The binder covers a surface where strands, neighbouring loops and a helical face meet on a DUF6968 domain-containing protein from Xanthomonadaceae. This surface mixes hydrophobic side chains with exposed backbone and several acidic residues.

Target sequence: MTERIAERSLQYAVRGGGQRKDLVIRIFSPFIVPVGSVNFEVDGVVAGCRWELEGLPEKVSDTTYGADSVQALQLAANIDGVLAALRDKYDFYFRSGEPYFED

Starting nanobody (VHH): QVQLQESGGGLVQAGGSLRLSCAASRSIFKYSNTNWYRQPPGMQRELVATIQRGGFTFYADSVKGRFTISRDRARNTVYLQMNSLKPEDTGVYYCNASLGTETPDSDLAYWGQGTQVTVSS

The two are predicted to dock like this:
Amino acid sequence: MTERIAERSLQYAVRGGGQRKDLVIRIFSPFIVPVGSVNFEVDGVVAGCRWELEGLPEKVSDTTYGADSVQALQLAANIDGVLAALRDKYDFYFRSGEPYFED
Amino acid sequence: QVQLQESGGGLVQAGGSLRLSCAASRSIFKYSNTNWYRQPPGMQRELVATIQRGGFTFYADSVKGRFTISRDRARNTVYLQMNSLKPEDTGVYYCNASLGTETPDSDLAYWGQGTQVTVSS
Repeated sequence: MTERIAERSLQYAVRGGGQRKDLVIRIFSPFIVPVGSVNFEVDGVVAGCRWELEGLPEKVSDTTYGADSVQALQLAANIDGVLAALRDKYDFYFRSGEPYFED
Repeated sequence: QVQLQESGGGLVQAGGSLRLSCAASRSIFKYSNTNWYRQPPGMQRELVATIQRGGFTFYADSVKGRFTISRDRARNTVYLQMNSLKPEDTGVYYCNASLGTETPDSDLAYWGQGTQVTVSS
């Protein structure tokens, strides 16, 4: 069972001057992947860590895998790359109103 | 804009090998799950292989042991090595980078234009 363990509240707007809207990033507790539940070969334990972005027009979520729960959590928590890739469509802000990314 | 470009397709005899490449216009493979899909003639697109952002790989049962997905993060390129090719492997192969568990038509999924692979008997 996965529980939310971390959250960050931001804002976004559609590029081109749209209204600002709330965006919430959530990270869930890491878990040990059951044997046979994944389609990749592993010689040992694999961990998963689920994350989501709530508030965008499209649902964004995934499970990130690692060699242990620490690695899975570290990879899942590094969402800045995902947000950076989404800058084609959105601008992101801290709740203070400051831009999330510096240009 | 992120753009993906496949290359390496062509005509090959059964039993042969091909190596497909997927180059991205900017660094995205570090933060995405990268997939190869194929669309056989007259059939729906199907997932062939995945390399997850943490390095774990996944293969469809029909290609296990014959295909290998790999990533060169420095060159911003993902590869699909296809060995022991069969006529059933014929189709258009698409590279896809996904930032979440979205549908293929999602704005959060980046697709290449596809490369044709034809395996003759």

All structures here are models, and every effect on binding is computed from them rather than measured. Numbering is sequential along each chain, with no antibody scheme. Edits always change the binder and are made on the baseline, the best design so far.

## Design 1

In CDR2, F56 rests against target F40, V42, V46, Y65 and G66. In CDR3, T101 grazes target S61 and E102 has no regular partner. How do F56I, T101L and E102L rate together?

Harmful, the prediction says. The model cannot place this variant reliably. Isoleucine may cover the hydrophobic patch less well than a ring, but the effects of the three edits cannot be separated.

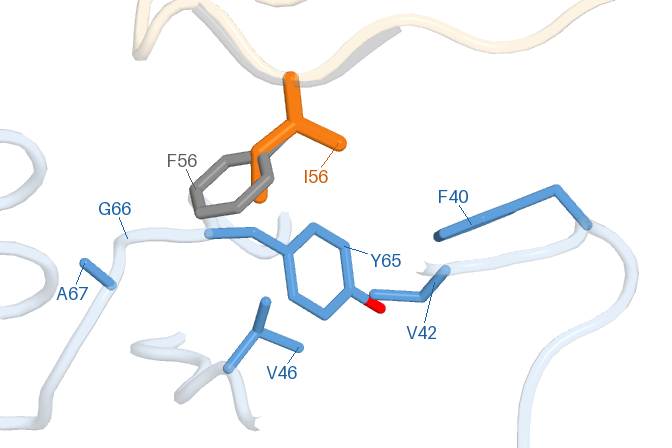
F56I beside target F40, V46 and Y65, with the old side chain gray, the new one orange and target residues blue. Throughout, dashed lines are the polar contacts of just the one model drawn; only those that persist from model to model count as bonds in the text.

## Design 2

What does T101E do to the interaction, given that the threonine only brushes target S61?

Nothing notable: predicted binding holds, and the baseline stays. E101 hydrogen-bonds with target S61 and binder R53 meets target T64, while binder D107 loses a backbone bond to target E58. That loss, and repulsion from target D62, may cancel the gains.

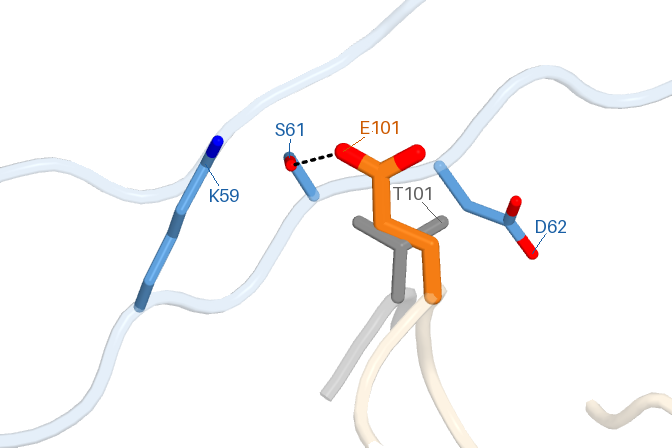
T101E near target K59, S61 and D62.

## Design 3

L99 in CDR3 leans on A85 in a target helix. Is L99M an upgrade or a downgrade?

Neither; it is a predicted sideways move and is not kept. The new contacts are uncertain, though one medium-sized hydrophobic side chain can plausibly stand in for another.

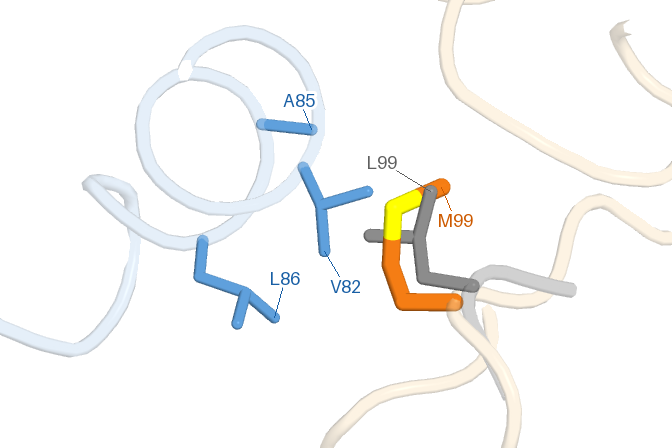
L99M beside target V82, A85 and L86.

## Design 4

In CDR3, G100 skims target V60, S61 and D62, D107 makes a backbone hydrogen bond to the like-charged target E58, and Y110 bonds to the backbone of target A85. Do G100P, D107L and Y110D give a better, worse or equivalent binder?

A worse one, as computed, with no dependable bound structure. Proline may restrict a bend that glycine allows, or the short, acidic D110 may fail to replace tyrosine's bond.

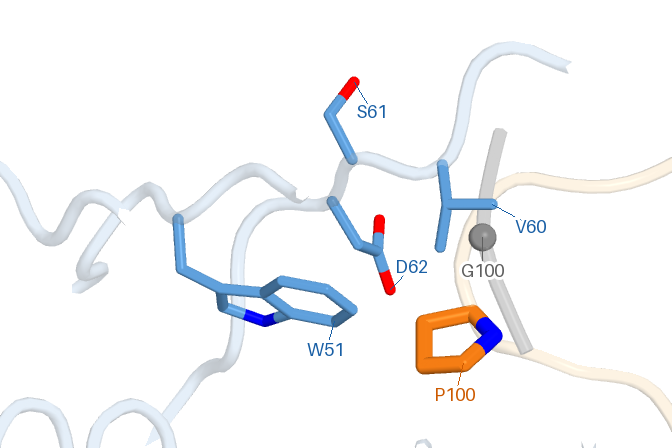
G100P near target W51, V60, S61 and D62.

## Design 5

R53 in CDR2 hydrogen-bonds to the backbone of target L75. How does R53Y rate?

It is expected to harm binding. Its placement is unresolved, but a rigid ring probably cannot reach the backbone carbonyl as the long, flexible arginine does.

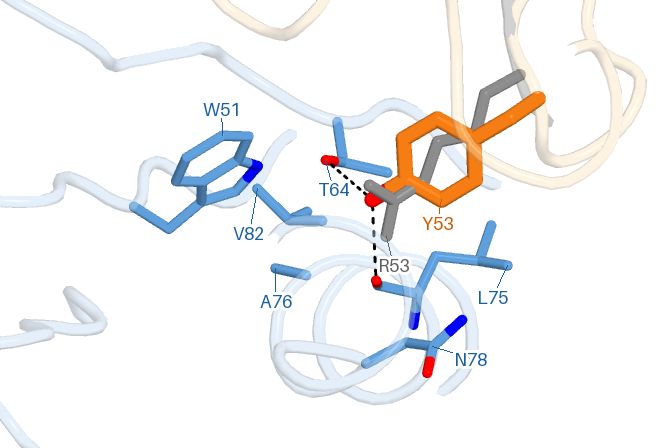
R53Y among target W51, T64, L75 and N78.

## Design 6

K30 in CDR1 has no lasting contact, T57 in CDR2 grazes target F40, and T101 grazes target S61. What do K30M, T57K and T101E do to the interaction?

They tighten it in the model, and all three enter the baseline. E101 again bonds with target S61, M30 has no settled partner, and K57 only brushes target N39 and F40. Binder Q52 gains bonds to the backbone of target T63 and Y65, and binder F58 shifts from target N39 to Y65. Since T101E alone is neutral, the gain probably needs at least one of the other edits, perhaps to reseat CDR2.

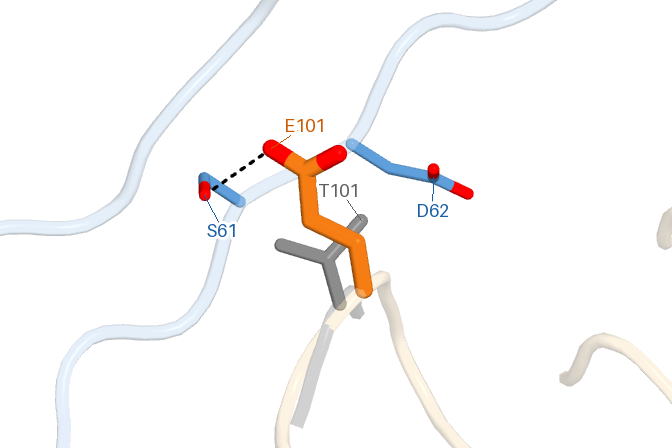
T101E beside target S61 and D62.

## Design 7

S98 in CDR3 makes no consistent contact with the target. Is S98N an upgrade or a downgrade?

A large predicted downgrade. No reliable complex emerges, so contacts cannot explain it; the larger side chain may disturb this version of the loop.

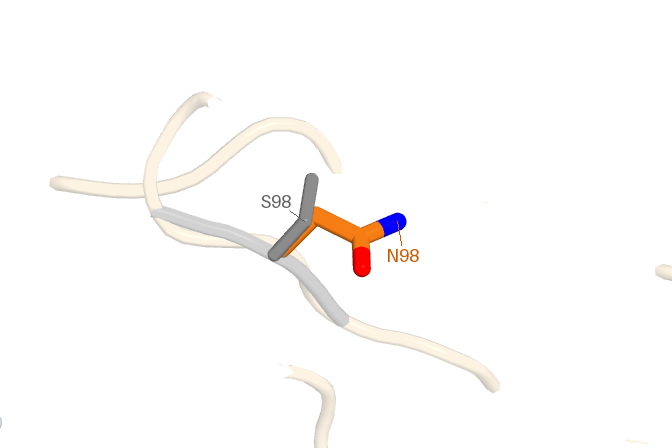
S98N, with no target residue close enough to draw.

## Design 8

R53 bonds to the backbone of target L75, F56 covers the patch around target F40 and Y65, and E101 bonds with target S61. Do R53L, F56Q and E101L make the binder better, worse or equivalent?

Far worse, by prediction, and its position is uncertain. Two hydrogen-bonding side chains become hydrophobic while a hydrophobic ring becomes polar, so any of the three could be mismatched.

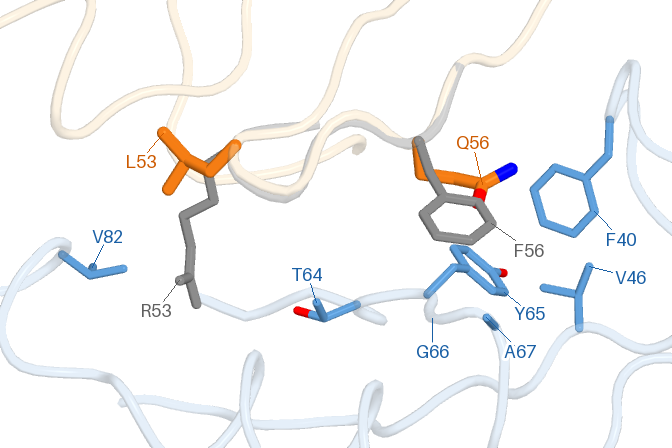
F56Q and R53L laid onto the earlier design's pose, near target F40, T64, Y65 and V82.

## Design 9

Near F56 and its hydrophobic patch, Y59 contacts target N39 and E41. L99 sits against target V82, A85 and L86. How do F56W, Y59H and L99W rate?

Very harmful, as modelled, with no trustworthy arrangement to inspect. Either tryptophan may be too bulky, and histidine offers less surface than tyrosine.

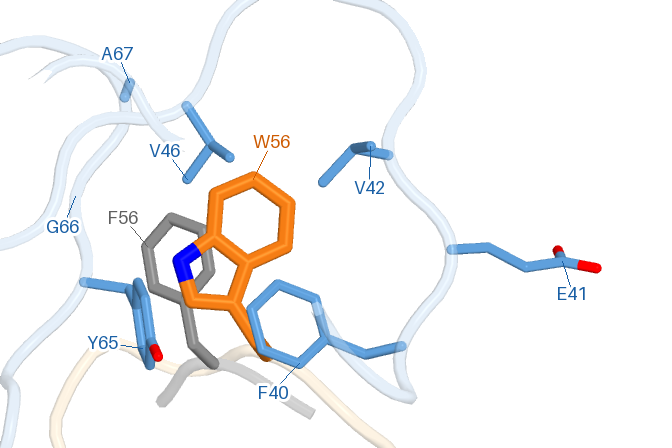
F56W among target F40, V42, V46 and Y65.

## Design 10

S32 in CDR1 and P104 in CDR3 lack stable contacts, while L99 meets target V82, A85 and L86. What do S32P, L99M and P104A do to the interaction?

They are predicted to tighten it, and all are carried forward. P32 nestles against target W51 and V82, and M99 against target L86, although E101 loses some contact with target S61. Proline plausibly adds hydrophobic contact and stiffens CDR1, but no design tests S32P alone.

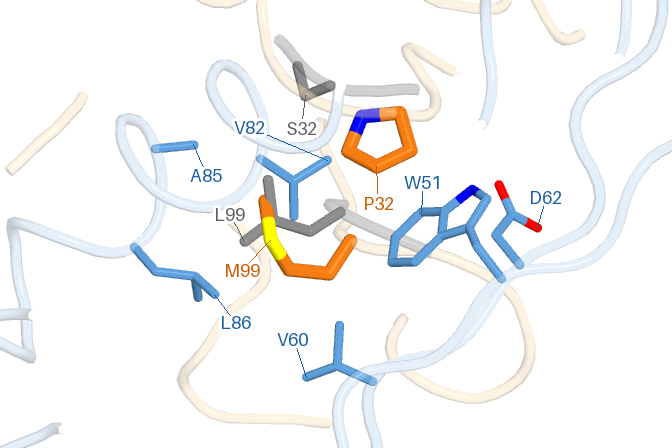
L99M and S32P near target W51, V82, A85 and L86.

## Design 11

S98 still has no regular target partner. On this baseline, is S98N an upgrade or a downgrade?

A computed upgrade, and it joins the baseline. N98 has no steady partner either, though binder Q52 now lies against target Y65. Direct contacts do not explain the reversal from design 7. The intervening edits, including neighbouring M99, may change how the loop accommodates asparagine.

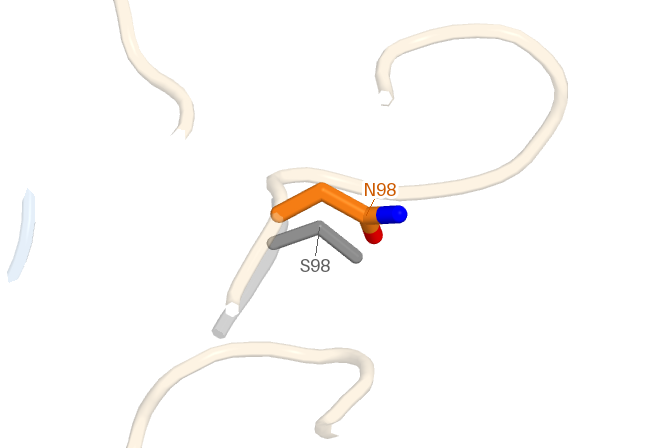
S98N, with no target residue within drawing range.

## Design 12

P32 fits against target W51 and V82. Does P32W give a better, worse or equivalent binder?

A far worse predicted binder. W32 meets target A85 instead, and binder M30 loses the contacts it has by now made with target G81 and A85. Tryptophan seems too large for proline's niche and probably displaces its neighbour.

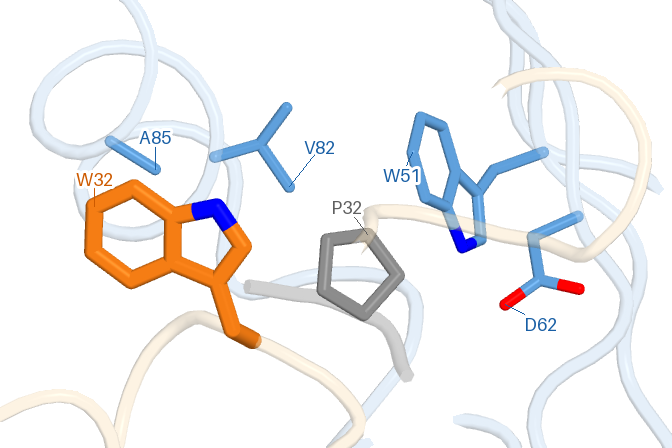
P32W near target W51, V82 and A85.

## Design 13

M30 lies along target G81, A84 and A85, R53 bonds to the backbone of target L75 and N78, and M99 touches target V60, A85 and L86. How do M30K, R53K and M99L rate?

Very harmful, according to the model. K30 keeps only target A85, L99 keeps only target L86, and K53 merely skims target N78 and G81. Lysine preserves arginine's charge but lacks its broad array of hydrogen-bond donors, which may account for part of the loss.

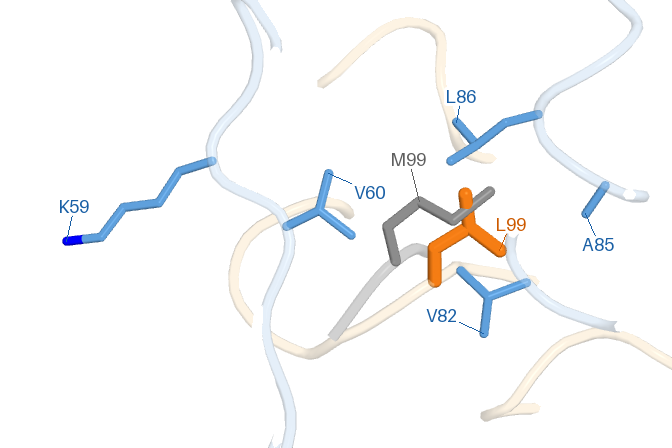
M99L near target V60, A85 and L86.

## Design 14

F56 covers target F40, V46, Y65, G66 and A67. K57 now has a backbone bond and a salt bridge with target E41, and D107 brushes target E58 and K89. What do F56Q, K57I and D107Y do to the interaction?

They loosen it greatly in the prediction. Q56 retains only target Y65, and I57 just grazes target F40. Y107 settles against target E58 and K89 and bonds to target Y90, apparently too little to offset the CDR2 losses.

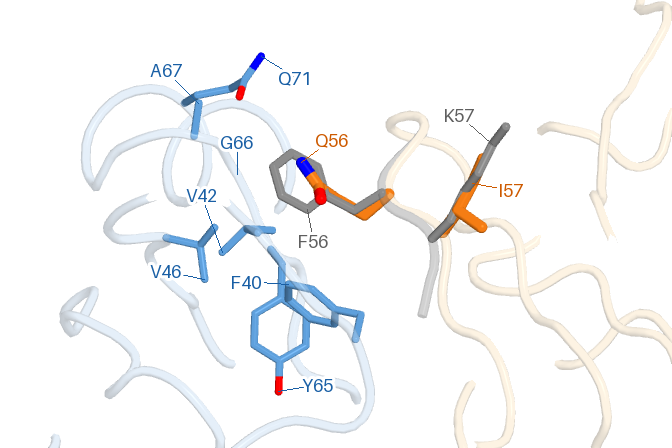
F56Q and K57I near target F40, V46 and Y65.

## Design 15

M30 rests on target G81, A84 and A85, F58 on target V38, F40 and Y65, and T103 on target K59. Is the M30R, F58A, T103S variant an upgrade or a downgrade?

A steep modelled downgrade. R30 loses target A85, A58 keeps only target F40, and S103 scarcely reaches target K59. Binder F56 also slips off target G66 and A67, suggesting that the F58 ring helps seat CDR2, although the other edits may contribute.

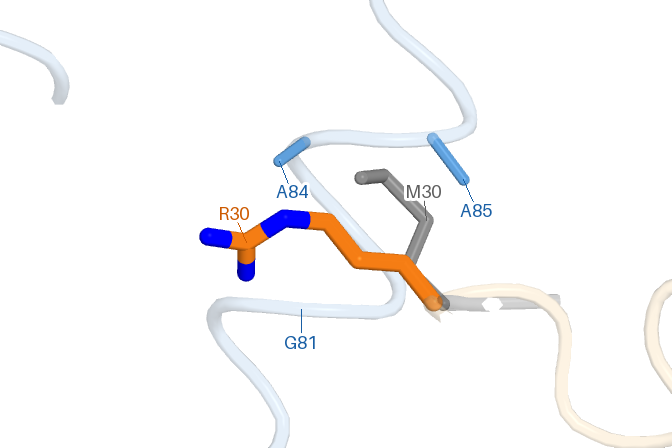
M30R beside target G81, A84 and A85.

## Design 16

G54 in CDR2 lightly touches target L75, F56 occupies its patch around target F40 and Y65, and L108 in CDR3 meets target E58 and L86. Do G54S, F56L and L108M make the binder better, worse or equivalent?

Far worse, as computed, with no settled binding geometry. Leucine lacks phenylalanine's flat face, and serine may crowd the CDR2 turn, but neither explanation is tested separately.

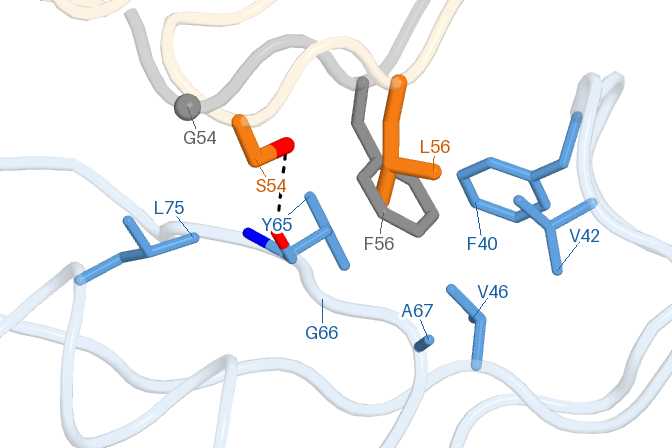
F56L and G54S near target F40, Y65 and L75.

## Design 17

Y31 in CDR1 lies against target A85, T103 leans on target K59, and S106 in CDR3 grazes target E58. How do Y31L, T103K and S106A rate?

They are predicted to be very harmful. L31 hardly reaches target A85, K103 and A106 have no stable contacts, and binder K57 loses its backbone bond with target E41. A smaller side chain on the helix and repulsion between K103 and target K59 are both plausible causes.

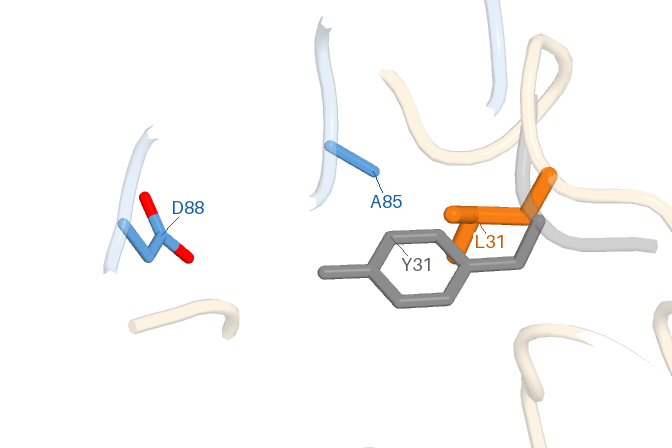
Y31L beside target A85 and D88.

## What the target wants

The best overall is design 11, predicted to bind far better than the start, with a confidently modelled interface. It carries K30M, S32P, T57K, S98N, L99M, T101E and P104A.

Final sequence: QVQLQESGGGLVQAGGSLRLSCAASRSIFMYPNTNWYRQPPGMQRELVATIQRGGFKFYADSVKGRFTISRDRARNTVYLQMNSLKPEDTGVYYCNANMGEETADSDLAYWGQGTQVTVSS

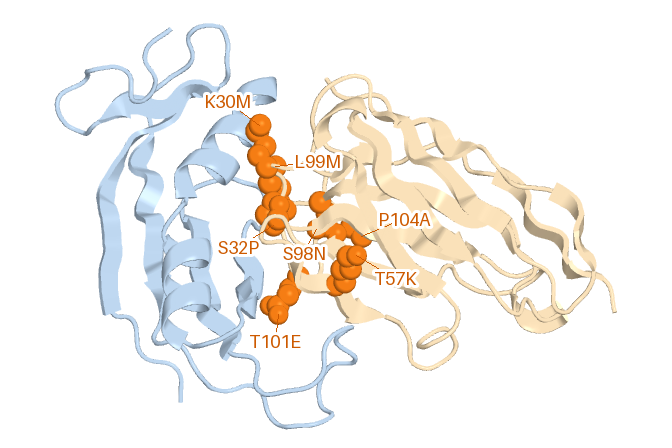
The final complex, with the target pale blue, the binder pale orange and side chains that differ from the start as orange spheres.

In CDR2, the predictions favor phenylalanines at 56 and 58 over target F40 and Y65, and arginine at 53 to reach the backbone of target L75 and N78. Binder Q52 bonds to a target strand, while binder K57 and Y59 hold the target loop around E41.

Along the helical face, they favor hydrophobic side chains of modest size: compact P32 against target W51 and V82, with M30, M99 and L108 around target A85 and L86, joined by the Y31 ring. Binder E101 pairs its backbone with target S61, and binder R26 and E102 form salt bridges with target D88 and K89, respectively.

The predictions argue against tryptophan at 32 and tyrosine at 53, each tested alone. Every design that replaces F56 or R53 fares worse, though usually with other edits alongside. N98 is favored only once P32, M99 and A104 are present, so even a position without target contacts should be judged in its current surroundings.